# Nanobody variants against PZ12b

The starting design is a 119-residue nanobody (VHH) that sets all three CDR loops against a helical face and the neighbouring N-terminal strand of PZ12b, a protein from Campylobacterales.

Target sequence: MLTIETSKKFDKDLKILVKNGFDLKLLYKVVGNLATEQPLEPKYKDHPLKGDLKDFRECHLKPDLLLVCQIKKQENTLFLVRLGSHSELF

Starting design: EVQLVESGGGLVQPGRSLTLSCAASGFTVSGYITGWYRQAPGKQRELVAAILSTYPYYADSVKGRFTISRDNAKNSIYLQMNSLRPEDTALYYCARDIRFDEEPTAEYWGQGTQVTVSS

Folding the sequences together gives this model.
């Protein structure tokens, strides 16, 4: 079981989403599966990022709502980096 | 060893308040999805509230009445229950590694504390 940590930017991203009616149950479901290292359902399209972001992963909570995270194996940590639309994050 | 020890249950009248506590050991509460389940007689266990960071999740039946919190210095999780109703009568469990599948479950459980709301 990975220990879960969040970035300051993720916390700010989430605050805005919650104010706009985001369903936290969806986030908790995906984060729980990632932290237990269980496979995500295909609809979440979990995959590693490329290039300068090769140490990060992205998954789709919704078609245009992306969670960017990093699994730090040496620290046994799931690090939540960003949460937002593709245009906001990239 | 992971341990979760609940306390604070009791018999209360409808409309009153009660605070449940969960003392955790063997892990740091801030790094895990933790929270509370309840099980009424003859019913399936149901998720009441969960917390990971500063944004807790609540079941619809308790929103606005219950508040989950944690104290990292005491490595403890709390459930403040206000405006209690007879249907809140249940055995309340503290849990770690809460999963949000169709039937929510967890990997670690306490032994439970009884809450009885009697008119």
């Amino acid at each position: 079981m990975l220990t879960i940590e969040t970035s300051k930017k993720f916390d700010k991203d989430l605050k805005i989403l919650v104010k706009n009616g985001f369903d936290l149950k969806l986030l908790y479901k995906v984060v729980g599966n990632l932290a237990t290292e269980q496979p995500l359902e295909p609809k979440y399209k979990d995959h590693p990022l490329k290039g300068d972001l090769k140490d990060f992963r992205e998954c789709h909570l919704k078609p245009d709502l992306l969670l960017v995270c990093q699994i730090k194996k040496q620290e046994n940590t799931l690090f939540l980096v960003r949460l937002g639309s593709h245009s906001e994050l990239f | 060893e992971v341990q979760l020890v609940e306390s604070g249950g009791g018999l209360v009248q409808p409309g009153r308040s009660l605070t449940l506590s969960c003392a955790a050991s063997g892990f740091t509460v801030s790094g895990y999805i933790t929270g509370w389940y309840r099980q009424a007689p003859g019913k399936q266990r149901e998720l009441v509230a969960a917390i990971l960071s500063t944004y807790p999740y609540y079941a619809d039946s308790v929103k606005g009445r219950f508040t989950i919190s944690r104290d990292n210095a005491k490595n403890s999780i709390y459930l403040q229950m206000n405006s209690l109703r007879p249907e809140d009568t249940a055995l309340y469990y503290c849990a770690r590694d809460i999963r949000f599948d169709e039937e929510p479950t967890a990997e670690y459980w306490g032994q439970g504390t009884q809450v009885t709301v009697s008119s």

Numbering is sequential along each chain and follows no antibody scheme. In CDR1, Gly31 makes a backbone-to-backbone hydrogen bond with target Ile4. Binder Ile33, Ala50 and Leu52 gather around target Tyr28, while binder Tyr55 lies across target Leu14, Lys15, Val18 and Leu24. In CDR3, Phe100 covers target Lys25, Tyr28 and Lys29, and Arg99 hydrogen-bonds to target Asn33 and Gln38.

All structures here are predictions, and each outcome comes from comparing their computed interface scores, not from measurement. Each step mutates the template, the best design up to that point.

## Step 1: I33V

I33V in CDR1 gives a poorer predicted binder. Isoleucine spans target Ile4 and Tyr28, whereas valine, one carbon shorter, reaches only Tyr28. The smaller side chain probably leaves this hydrophobic space underfilled, and Ile33 stays.

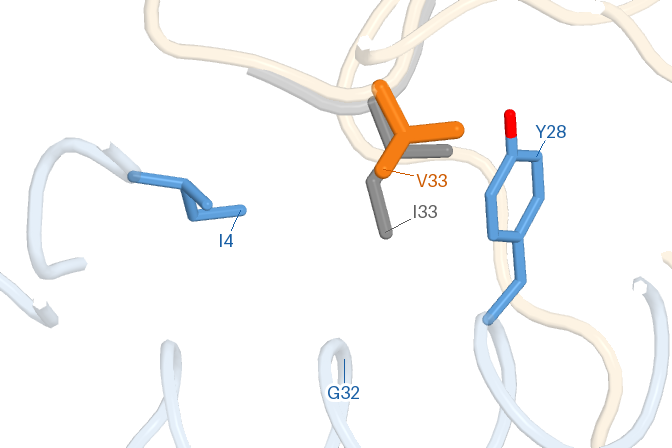
I33V beside target Ile4, Tyr28 and Gly32, with the old side chain in gray, the new one in orange and target residues in blue. In every panel, a dashed line is a polar contact in that particular model; some don't hold up in repeat predictions, and the text doesn't count them.

## Step 2: S30Q, G31W, P56L and R96W

With S30Q, G31W, P56L and R96W, the design is far inferior by the score. It has no reliable placement on the target, so its new contacts are unknown. Binder Ser30, Pro56 and Arg96 only graze the target in the template. A bulky tryptophan could disrupt Gly31's backbone pairing with target Ile4, but that mutation is not tested alone.

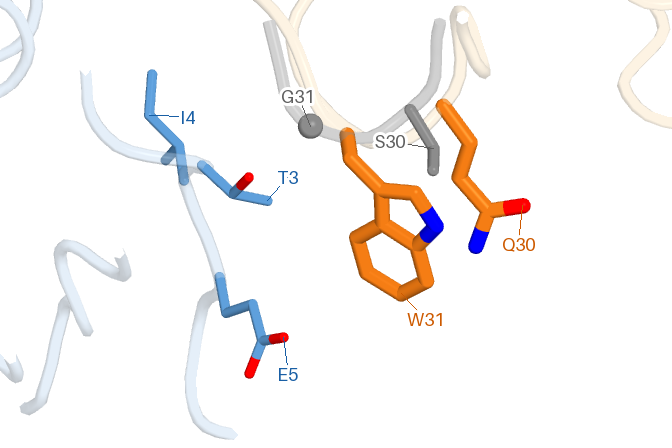
G31W and S30Q next to target Thr3, Ile4 and Glu5.

## Step 3: S30K, Y55F, Y57A and P104G

Combining S30K, Y55F, Y57A and P104G leaves the score about level, and the template is unchanged. Binder Phe55 trades target Val18 for Asp11, and position 57 moves from target Lys25 to Tyr28. Binder Ala50 loses target Tyr28, and binder Lys63 comes near the like-charged target Lys25. Positions 30 and 104 have little or no contact either way. Gains and losses may be cancelling.

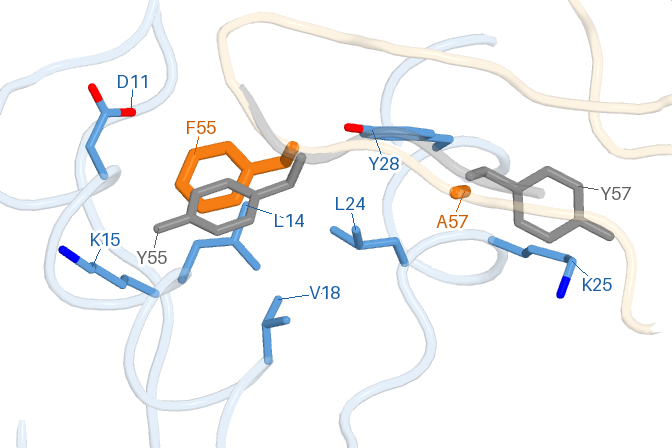
Y55F and Y57A with target Asp11, Leu14, Lys15, Val18, Leu24, Lys25 and Tyr28.

## Step 4: G31A, I51L, L52G and R99Q

The variant carrying G31A, I51L, L52G and R99Q is a much poorer predicted binder and is dropped. Its position on the target is uncertain. L52G removes a side chain that rests on target Ile4 and Tyr28, G31A adds a methyl where the backbones pair, and R99Q shortens the partner of target Asn33 and Gln38. Any of these could matter, while binder Ile51 has little direct contact to lose.

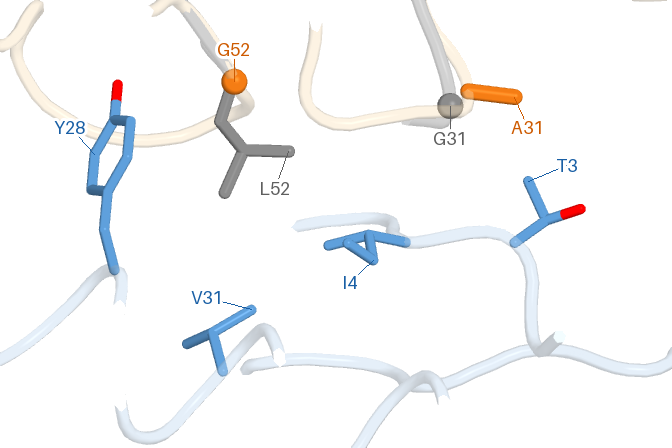
G31A and L52G, with the variant laid onto the template's pose, near target Thr3, Ile4, Tyr28 and Val31.

## Step 5: D97Y

D97Y in CDR3 makes no real difference to the score and is not kept. Aspartate sits against target Met1, which the tyrosine only brushes, and binder Tyr57 picks up target Tyr28. The negative charge at position 97 appears dispensable.

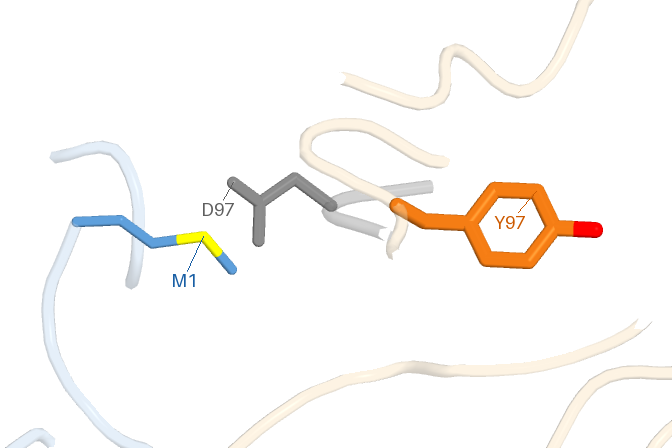
D97Y beside target Met1.

## Step 6: I33H

By the score, I33H is far inferior to the template. The packing of Ile33 against target Ile4 and Tyr28 gives way to a complex that cannot be modelled with confidence. A flat, polar ring probably suits this hydrophobic spot badly in both shape and chemistry.

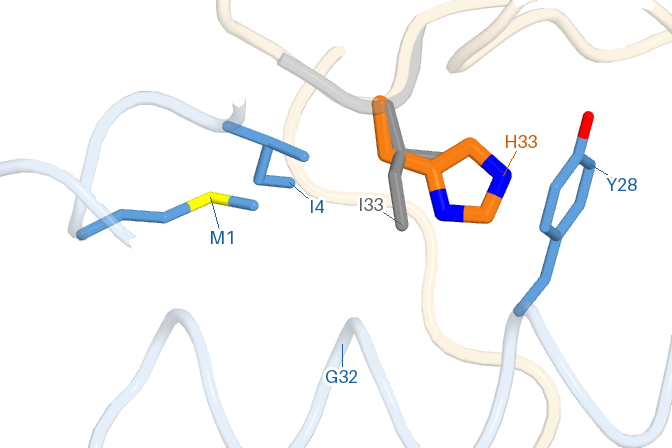
I33H among target Met1, Ile4, Tyr28 and Gly32.

## Step 7: Y57Q

The CDR2 mutation Y57Q yields a poorer predicted binder, so Tyr57 remains. Glutamine still touches target Lys25 and adds Tyr28, but binder Phe100 loses its contact with that lysine. An aromatic ring may be the better support for the lysine's long hydrocarbon stem.

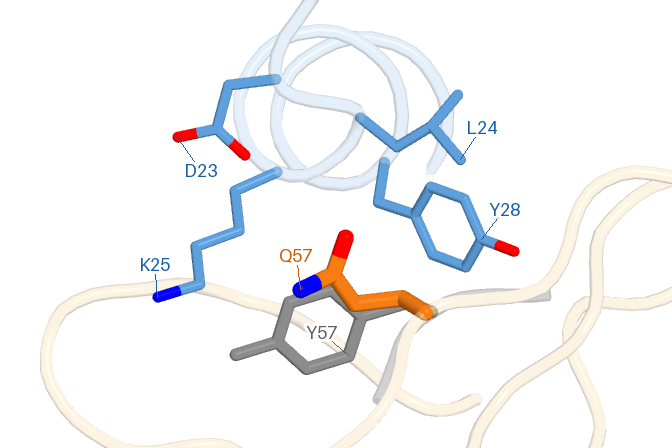
Y57Q with target Asp23, Leu24, Lys25 and Tyr28.

## Step 8: Y55I

Y55I scores on a par with the template and is not adopted. Isoleucine covers the same target residues, Leu14, Lys15, Val18 and Leu24, and keeps the backbone hydrogen bond to target Tyr28. This largely nonpolar patch seems to require neither a hydroxyl nor a ring.

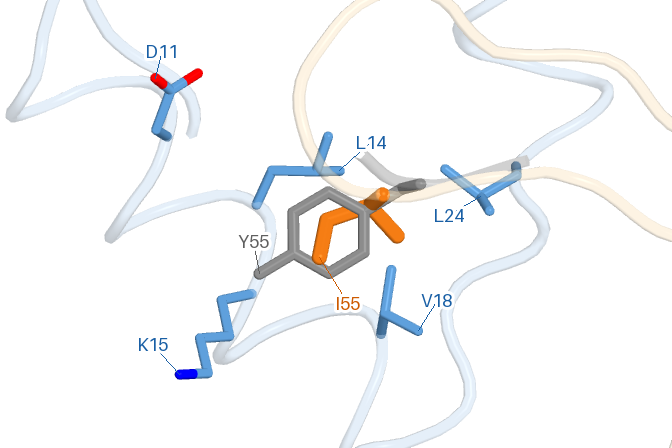
Y55I against target Asp11, Leu14, Lys15, Val18 and Leu24.

## Step 9: Y55F

Y55F on its own is a better predicted binder and becomes the template. The ring keeps target Leu14, Lys15 and Leu24 and exchanges Val18 for Asp11. The backbone bond to target Tyr28 persists, although binder Ala50 no longer meets that residue.

The contacts do not clearly explain the gain. Since isoleucine only matches tyrosine, the patch may prefer a broad ring with no hydroxyl to bury. The result also suggests that the other mutations in step 3 offset this one.

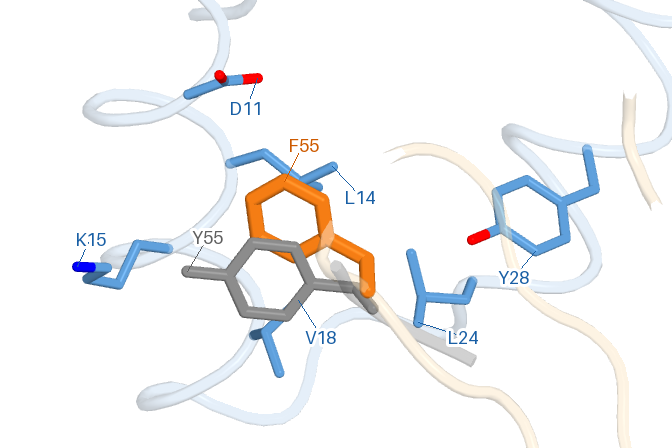
Y55F against target Asp11, Leu14, Lys15, Val18, Leu24 and Tyr28.

## Step 10: S30A, L52V, D97Y and R99L

Together, S30A, L52V, D97Y and R99L make a far poorer predicted binder, and none is carried forward. Binder Val52 retains leucine's contacts with target Ile4 and Tyr28, and position 30 stays marginal. Binder Arg99 rests on target Thr36 in this template, but leucine only skims it, and Tyr97 scarcely reaches target Met1. D97Y alone is neutral in step 5, so the lost arginine or the shorter side chain at 52 is a likelier cause, though neither is isolated.

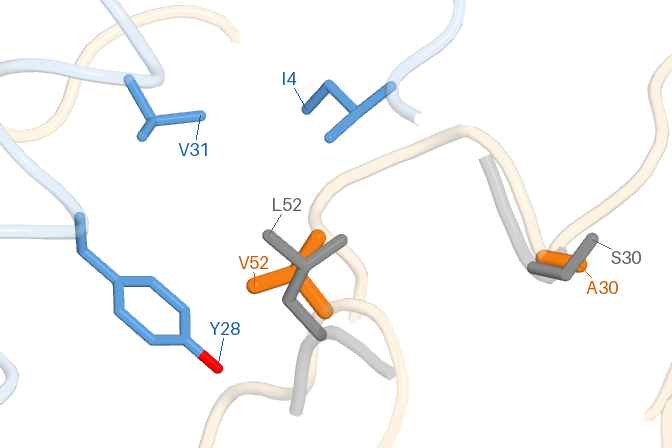
L52V and S30A near target Ile4, Tyr28 and Val31.

## Step 11: D97N

With D97N the score is essentially unchanged, and the template stands. Asparagine lies against target Met1 as aspartate does, and binder Arg99 gains a hydrogen bond to target Asn33. Removing the charge at a similar size brings no evident benefit, even with that extra bond.

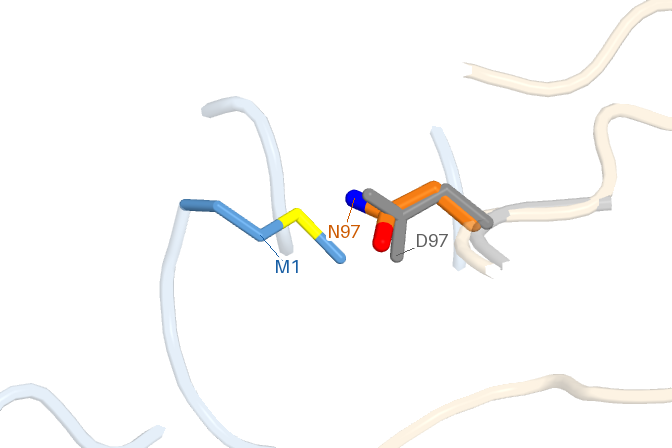
D97N beside target Met1.

## Step 12: I33F

I33F is much inferior by the score and is discarded. In this template Ile33 contacts target Tyr28, and phenylalanine also reaches target Ile4 and Val31. However, binder Tyr32 comes off target Met1, and binder Leu52 loses its backbone hydrogen bond to target Tyr28. The ring probably wedges its neighbours out of place, so touching more residues need not mean a better fit.

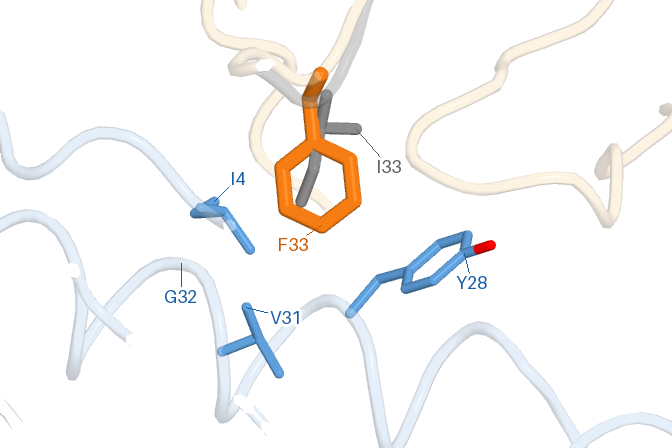
I33F among target Ile4, Tyr28, Val31 and Gly32.

## Step 13: I33S

I33S produces a far poorer predicted binder, leaving Ile33 in place. Serine still meets target Tyr28, which also gains packing from binder Ala50 and a backbone hydrogen bond from binder Ile51. Binder Tyr32, though, loses target Met1. Taken with valine, histidine and phenylalanine, this suggests a site that needs both the size and the nonpolar character of isoleucine.

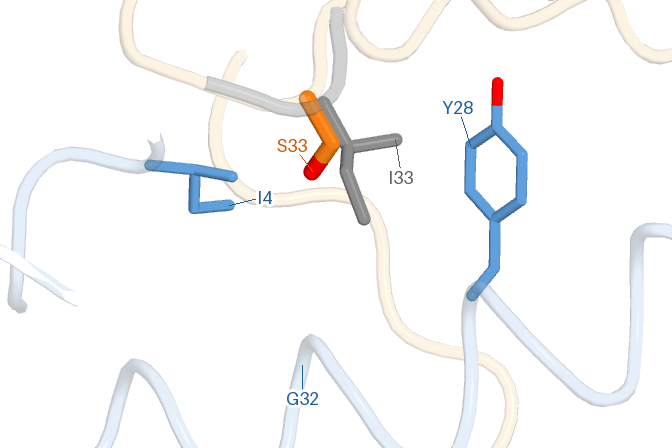
I33S with target Ile4, Tyr28 and Gly32.

## Step 14: D97G

D97G is superior by the score and joins Y55F in the template. Glycine hardly contacts target Met1, but binder Glu107 now packs there, and binder Arg99 hydrogen-bonds to target Asn33. That bond also appears with the neutral D97N, so it is unlikely to be the whole reason. As neither tyrosine nor asparagine helps, glycine may supply room or flexibility that lets CDR3 settle.

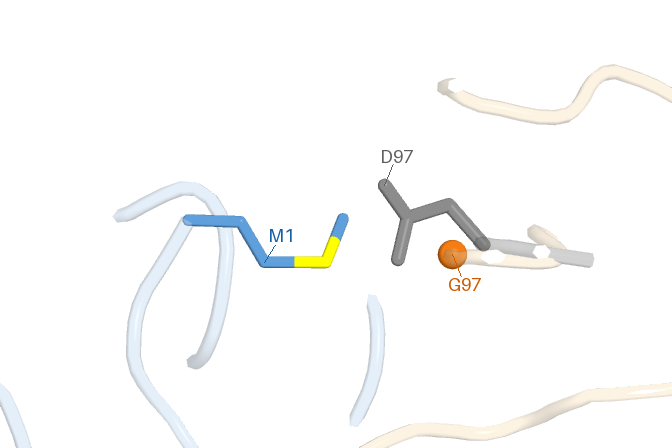
D97G beside target Met1.

## Step 15: Y32V, F55V, Y57L and F100S

Y32V, F55V, Y57L and F100S add up to a much poorer predicted binder, and the template holds. Binder Val55 keeps target Leu14 and Leu24 but loses Asp11 and Lys15. Binder Ser100 merely grazes target Lys29, where phenylalanine covers Lys25, Tyr28 and Lys29, and Arg99's bond to target Asn33 disappears.

Binder Val32 stays on target Met1, and binder Leu57, Ile33 and Ala50 add contacts without making up the difference. Removing four rings plausibly strips away too much packing surface, but their shares cannot be separated.

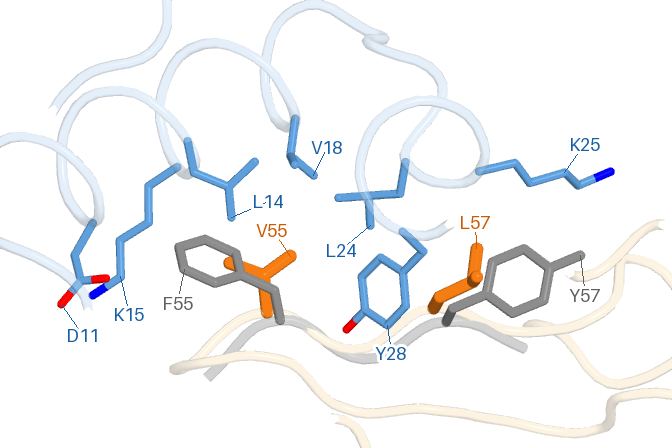
F55V and Y57L with target Asp11, Leu14, Lys15, Val18, Leu24, Lys25 and Tyr28.

## Step 16: Y32F, S53F, F100M and E107D

The design with Y32F, S53F, F100M and E107D is a better predicted binder, and all four enter the template. Binder Ser53 only brushes target Asp11, whereas Phe53 nestles among target Thr6, Phe10, Leu14, Leu27, Tyr28, Val31 and Leu80, with a backbone hydrogen bond to Tyr28. Binder Phe32 and Asp107 stay on target Met1, Met100 keeps phenylalanine's partners, and Phe55 lets go of target Asp11. Filling this hydrophobic pocket between helices and strands is the likeliest source of the gain, although no variant isolates S53F.

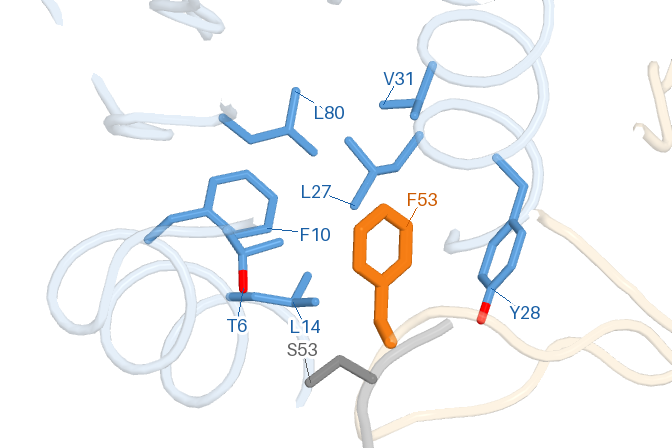
S53F among target Thr6, Phe10, Leu14, Leu27, Tyr28, Val31 and Leu80.

## The resulting design

The best design overall comes from step 16 and carries Y32F, S53F, Y55F, D97G, F100M and E107D. It is a far better predicted binder than the start, and its interface is modelled with confidence.

Final sequence: EVQLVESGGGLVQPGRSLTLSCAASGFTVSGFITGWYRQAPGKQRELVAAILFTFPYYADSVKGRFTISRDNAKNSIYLQMNSLRPEDTALYYCARGIRMDEEPTADYWGQGTQVTVSS

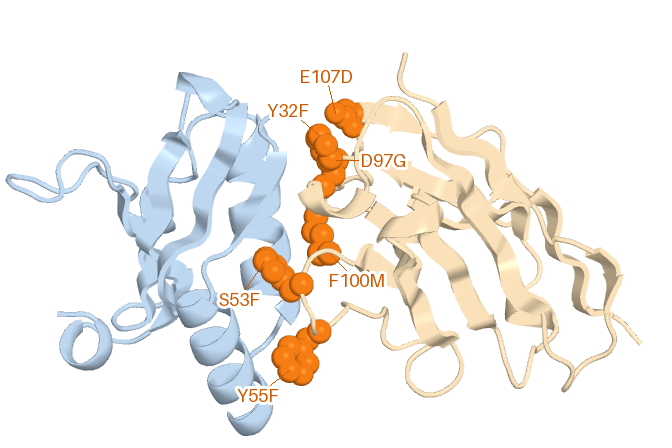
The whole final complex, with the target in pale blue, the binder in pale orange and side chains that differ from the start as orange spheres.

## What PZ12b wants from a binder

The predictions favor closely fitted hydrophobic packing around target Tyr28. At binder position 33 that means isoleucine, since the smaller, larger and polar replacements tried all fare worse. In CDR2 they favor phenylalanine at 55 over target Leu14 and Leu24, tyrosine over glutamine at 57 beside target Lys25, and probably phenylalanine at 53 to fill the pocket by target Phe10 and Leu80.

In CDR3, glycine does best at 97, where charge seems unimportant. Phenylalanine or methionine at 100 can cover target Lys25, Tyr28 and Lys29.

On the weaker evidence of combined mutations, the predictions also favor keeping binder Gly31 and Leu52 against target Ile4, and Arg99 near target Asn33 and Thr36. They argue against adding bulk where the backbones pair, and against trading several interface rings for smaller side chains at once.